The target is a nucleotidyltransferase domain protein from Coriobacteriia: MGDTVVSLAQLEDELKRLVGKYHAQAAYLFGSYARSEAHPDSDLDVLIVGGPDFHAPNVFAIAEELHLRFQKPVDVYEIREIERESLFYGSVMRDRLRVAWSKTTPTASPPSGAWDLSSSLMCENTG

The starting design is an 80-residue minibinder: QPPPPPPPPPPIPAGPSSLEDIYAYLDARYEESLKIYRERRRLMEAQGPSAEEERRAERRFKRRLRRPFLAMRRRARRAQ

The two are predicted to dock like this:
């Protein structure tokens, strides 16, 4: 285990890479790192917003890569894994700090089918 | 009473045909593991847990699955 606290810049750099590698949409810190209360013994707590191309079991691959890079205990959750009615969900949403996101801006129109996040939220027909 | 430990993930079926098929299998098995865990947790008496207690329970569950799922993923990738 390392005897230091991982810097926010290091976490941003690595999480931007992992968001791209695993086809996630965003990564957030939560817990003590997000609250600037981390100690050398603190776990890294990461929330992933996965989206349509993300395979949920890859939270474990992300955790492994972060653990190997920073020598810290790491817990990674994908947002749909956390029950929305839970106290844990509320705590995570209040504390979260966005540190990485993947943005693809279409130059003309979305790919075939309007499945981007905004179209999905507008109750698009399944046709 | 503490919730029972989650079941281990099922083994990868012999001879998956493509990497996409393997990921679909892993996705389905992971979703099933989550469903079983959440049903077992709800069946425990009303715990009234704090957010931190819920976080600890989620951590224990996820950490018990981590090694088996990484091993399955590695074996599946080598078979491709």

The site on the target includes a helical stretch from Ala56 to His67, with His55 just before it, and strand residues Asp45 and Val74 to Tyr77. Asp43 and the segment from Glu81 to Ser91 complete a surface that mixes acidic and hydrophobic side chains. All structures here are modeled, so read every effect on binding as a prediction.

Each variant is compared with the parent, meaning the best design so far. The first parent is the starting design, which the modeling cannot place on the target with confidence.

According to the prediction, the S50W variant binds the target about as well as the parent. A large aromatic replaces a small polar residue in a binder loop, but neither version finds a reliable pose, and the parent stays.

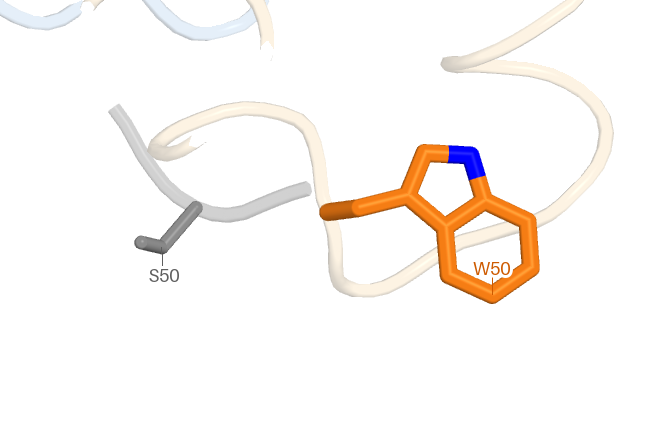
S50W, with the old binder laid onto the new pose and no target residue near enough to draw; close-ups show old side chains in gray, new ones in orange and target residues in blue. Only one of the repeated predictions is pictured each time, with dashes for its possible hydrogen bonds; some don't hold up in repeat predictions, and the text doesn't count them.

The predicted outcome of R38M for engagement of the target is a loss. The swap removes a positive charge from the binder's first helix, though with placement still uncertain, no particular contact can be blamed.

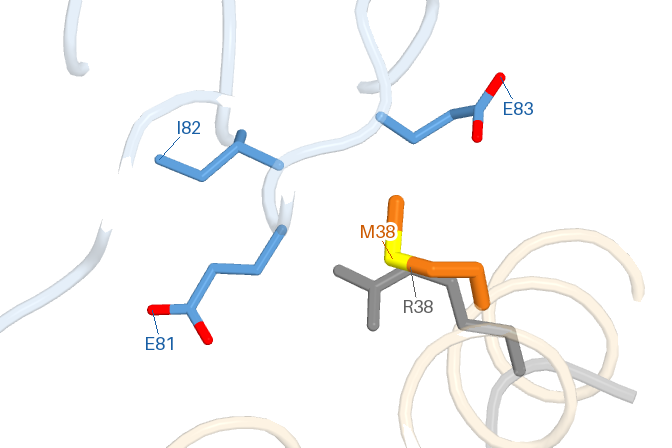
R38M with target Glu81, Ile82 and Glu83.

For R63F, the computed binding call is weaker than the parent. An aromatic ring replaces a charge on the second helix, and again there is no dependable pose to interpret.

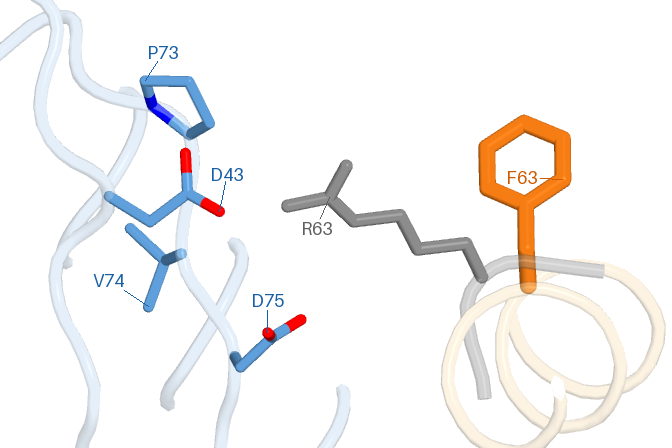
R63F with target Asp43, Pro73, Val74 and Asp75.

The E54Y variant is predicted to bind much as the parent does. Trading an acid for tyrosine on the second helix leaves the pose unresolved, and the swap is dropped.

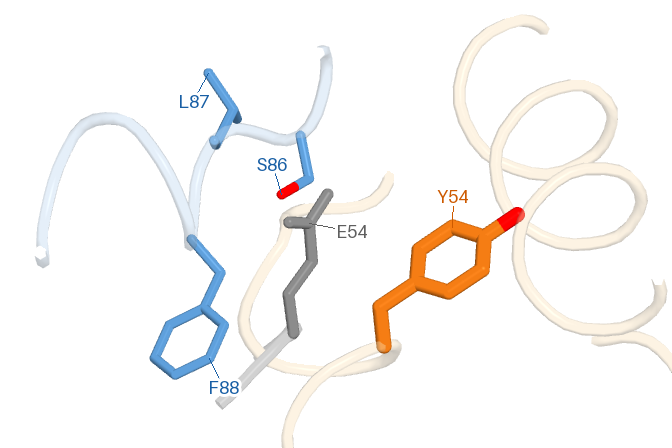
E54Y with target Ser86, Leu87 and Phe88.

For D27S+R66Y+F69W, the modeled outcome is a loss of binding. These swaps remove charge from both helices and add aromatic bulk to the second, but their effects cannot be separated and no clear pose appears.

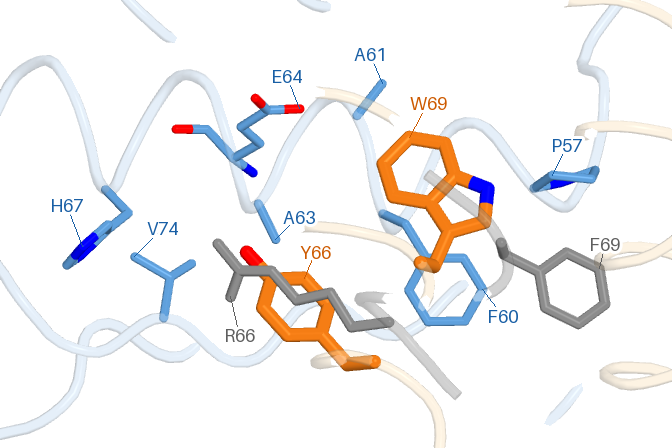
R66Y and F69W with target residues including Pro57, Phe60 and Glu64.

With R66Q, predicted binding is weakened. Both tyrosine and glutamine remove the charge at binder position 66, which hints that it is useful, although there are no trustworthy contacts to confirm this.

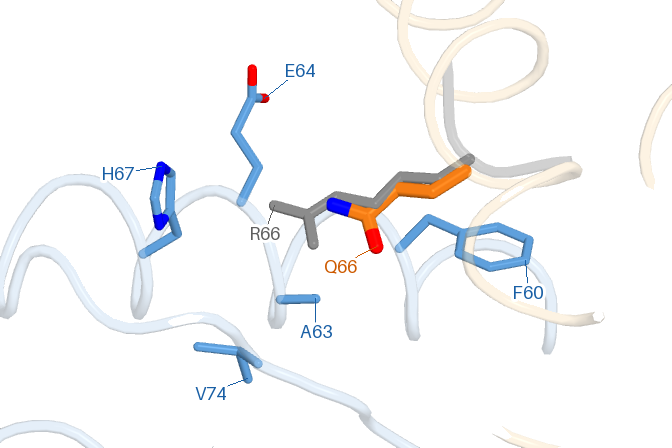
R66Q with target Phe60, Ala63, Glu64, His67 and Val74.

According to the prediction, the Y23Q variant binds far better than the parent. The binder now takes a confident pose, with Gln23 of its first helix resting against target His55. A slimmer, flexible polar side chain may fit where the tyrosine ring could not, though the earlier pose is too uncertain to show a clash. This variant becomes the parent.

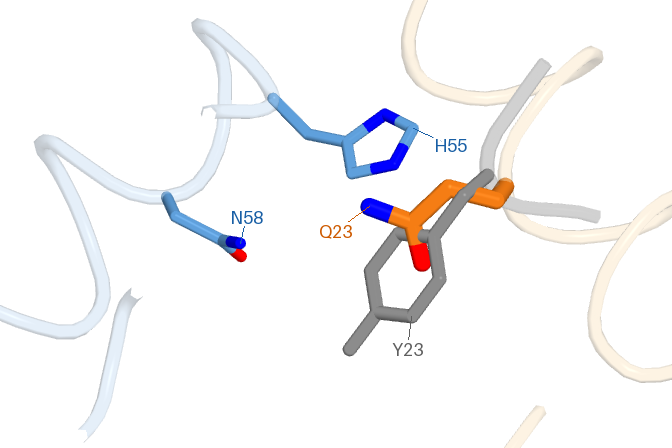
Y23Q with target His55 and Asn58.

The predicted outcome of R55K is improved engagement. On the second helix, Arg55 forms a salt bridge with target Asp45 and lies against Phe88, but it also sits near the target's positive Arg35. Lysine keeps the favorable contacts without that close approach, so reduced repulsion is a plausible explanation. Binder Arg66 also gains a salt bridge to target Glu64. R55K is carried forward.

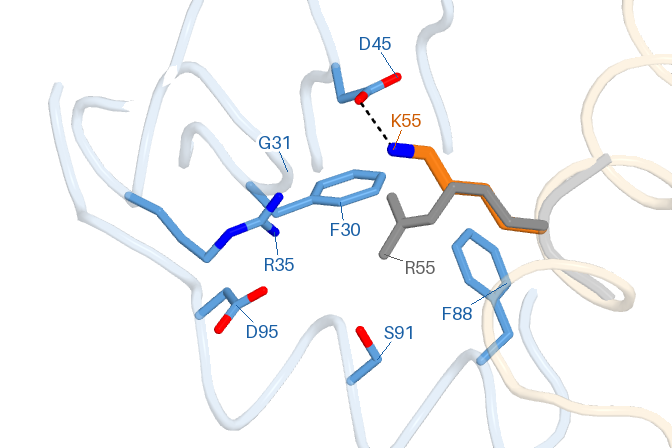
R55K with target residues including Arg35, Asp45 and Phe88.

For L26V+L34I+R38N, computed binding is far weaker than the parent's. Val26 and Ile34 still touch target Pro57 and Glu81, respectively, while Asn38 gives up arginine's salt bridge to Glu83 and hydrogen-bonds to the nearby backbone. Binder Gln23 and Asp27 leave target His55, and Tyr30 loses its packing on Glu81, as new contacts form farther along the helix. The first helix may have shifted, perhaps because valine and isoleucine branch close to the backbone, but no single swap can be held responsible.

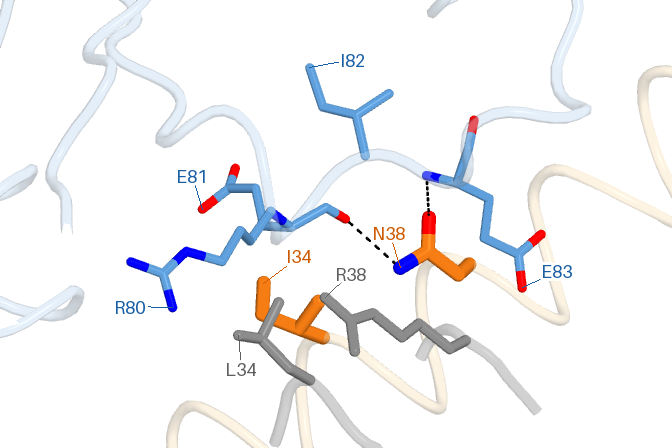
R38N and L34I with target Arg80, Glu81, Ile82 and Glu83.

On its own, R38N is predicted to bind worse than the parent. Arg38 forms a salt bridge with target Glu83 and a hydrogen bond to the backbone of Arg80, whereas the shorter, neutral asparagine only leans on Glu83. The loss is smaller than in the triple swap, suggesting that the leucine replacements added to that cost.

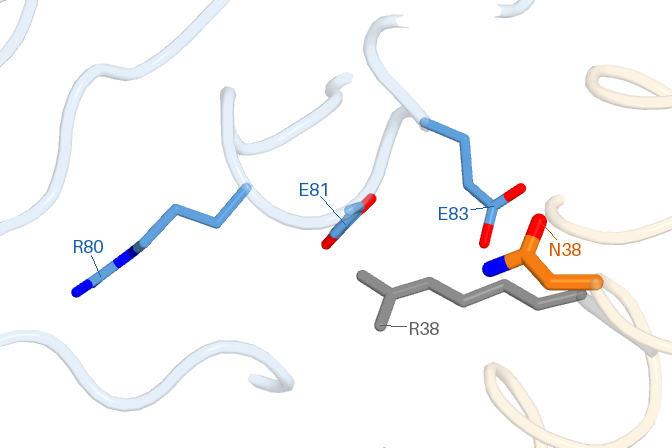
R38N with target Arg80, Glu81 and Glu83.

The modeled outcome of Y30H is a large loss of engagement. Binder Tyr30 lies against target Ala56, Pro57, Phe60 and Glu81, and also hydrogen-bonds to Glu81. With histidine, the confident pose disappears. The smaller, more polar ring probably cannot both cover the hydrophobic patch and reach the acid.

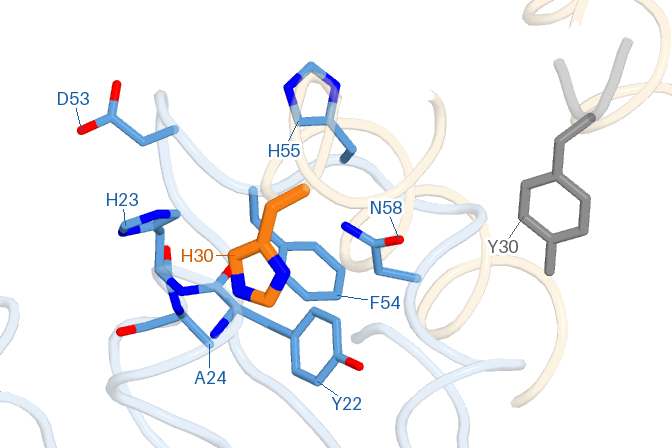
Y30H, with the variant laid onto the earlier design's pose, and target residues including Asp53, Phe54, His55 and Asn58.

For E58Y, the predicted call is weaker binding. Binder Glu58 sits against target Tyr77 and Phe88. Tyrosine keeps these contacts and adds packing and a hydrogen bond with Glu81, but binder Tyr30 loses its packing on Glu81 and Lys62 loses its packing on Tyr77. The new ring seems to gain contacts at its neighbors' expense.

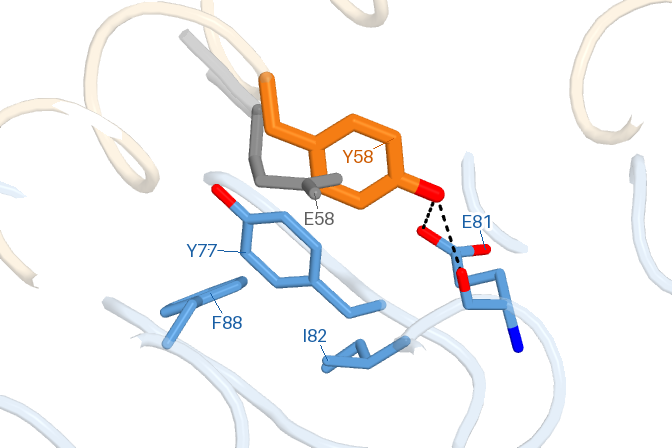
E58Y with target Tyr77, Glu81, Ile82 and Phe88.

According to the prediction, the L19A+R38N+R73L variant binds better than the parent. Position 19 has no persistent contact before or after, and Asn38 again loses the salt bridge and backbone hydrogen bond. Arg73 only grazes target Tyr22, Asn58 and Ala61, while Leu73 brushes Pro57, Asn58, Phe60 and Ala61, a largely nonpolar surface that may suit it better. Binder Arg74 gains a salt bridge with target Glu64, although Arg77 comes near the like-charged Lys21. Since R38N alone was unfavorable, the benefit presumably involves one or both of the other swaps. All three are carried forward.

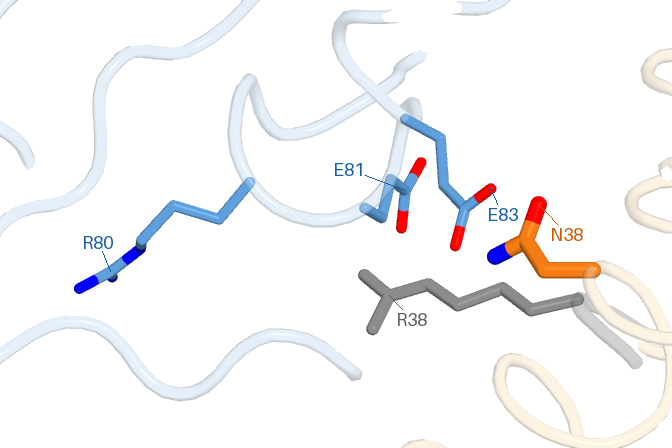
R38N with target Arg80, Glu81 and Glu83.

The predicted outcome of R41A+K55R+R59K is a large loss of binding. Ala41 gives up arginine's packing and salt bridge with target Glu83, and the restored Arg55 touches Phe88 but no longer pairs with Asp45. Lys59 keeps the bridges to Asp43 and Asp75 and adds one to Asp45. The lost pairings are the likelier causes, but the swaps are not separated here.

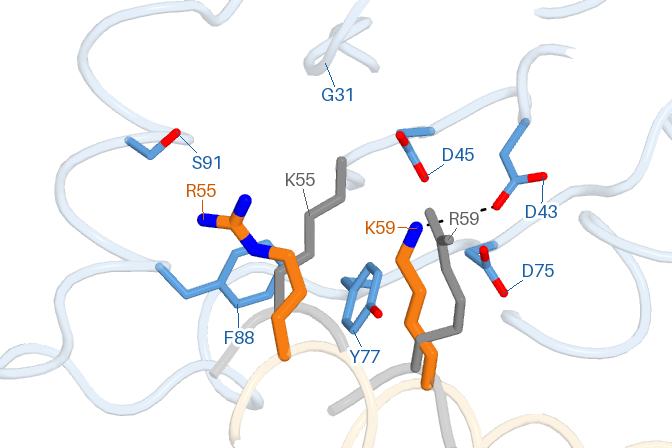
R59K and K55R with target residues including Asp43, Asp45, Asp75 and Phe88.

When Y30H is made in the current parent, computed binding is far weaker. Tyr30 has the same contacts as before, and histidine again leaves the binder without a reliable pose. Seeing this in two backgrounds strengthens the case that the tyrosine is an anchor.

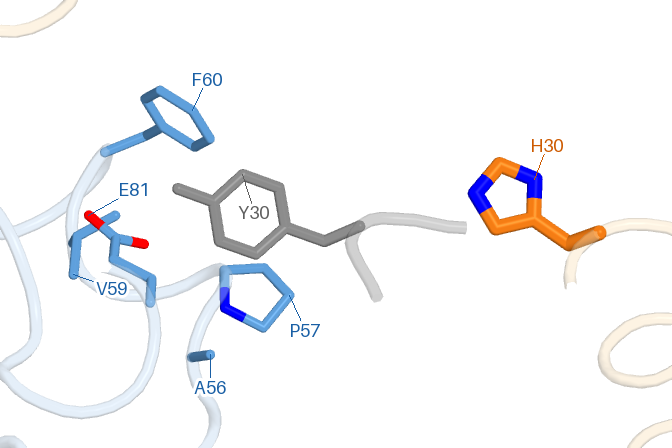
Y30H, with the variant laid onto the earlier design's pose, and target Ala56, Pro57, Val59, Phe60 and Glu81.

The E54D variant is predicted to bind far worse than the parent. Binder Glu54 hydrogen-bonds to the backbone of target Leu87 and Phe88 and rests on Leu87. Aspartate has the same charge but is one carbon shorter and makes no lasting contact, so reach appears to matter. Binder Ala51 also leaves Leu87, and Arg41 moves from Glu83 to Phe88. New contacts from binder Glu45 to target Ser86 and Leu87 evidently do not compensate.

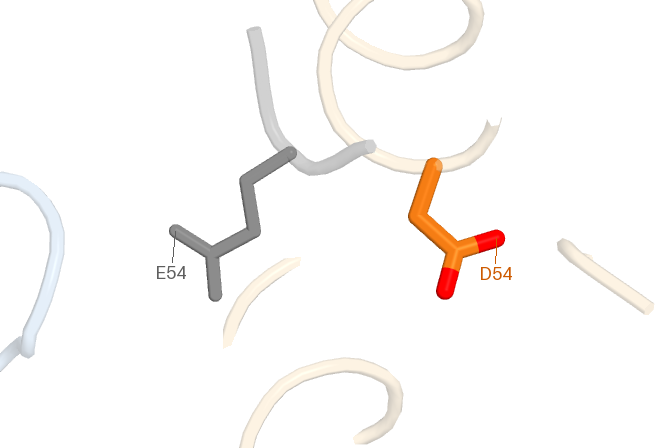
E54D, with the old binder laid onto the new pose and no target residue near enough to draw.

The best design overall carries L19A+Y23Q+R38N+R55K+R73L, has a confident modeled interface and is predicted to bind far better than the start: QPPPPPPPPPPIPAGPSSAEDIQAYLDARYEESLKIYNERRRLMEAQGPSAEEEKRAERRFKRRLRRPFLAMLRRARRAQ

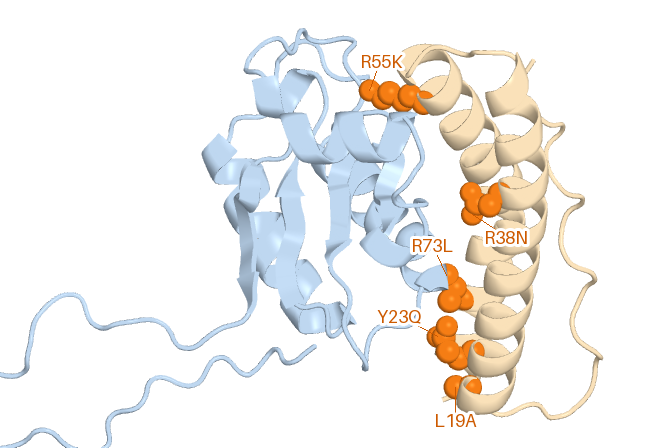
The final complex, with the target in pale blue, the binder in pale orange and side chains that differ from the start as orange spheres.

For this target, the predictions favor a hydrophobic center surrounded by well-placed polar contacts. Binder Tyr30 covers the target's Pro57 and Phe60 patch while hydrogen-bonding to Glu81, with Leu26, Leu65, Phe69 and Leu70 supplying further nonpolar packing. Beside target His55, glutamine is strongly preferred to tyrosine at binder position 23. At the other end, position 54 is well served by glutamate, which reaches the backbone of target Leu87 and Phe88.

The target's acids call for positive partners on the binder: Lys55 for Asp45, Arg59 and Arg63 for Asp43 and Asp75, Lys62 for Glu81, Arg66 and Arg74 for Glu64, and Arg41 and Arg42 for Glu83. Not all of these were tested individually, and the salt bridge from position 38 can be spared when other swaps make up for it.

The predictions argue against histidine at binder position 30, aspartate at 54, tyrosine at 58 and arginine at 55, near the target's own Arg35. They also suggest caution in replacing Leu26, Leu34 or Arg41, though those were changed only in combination with other swaps.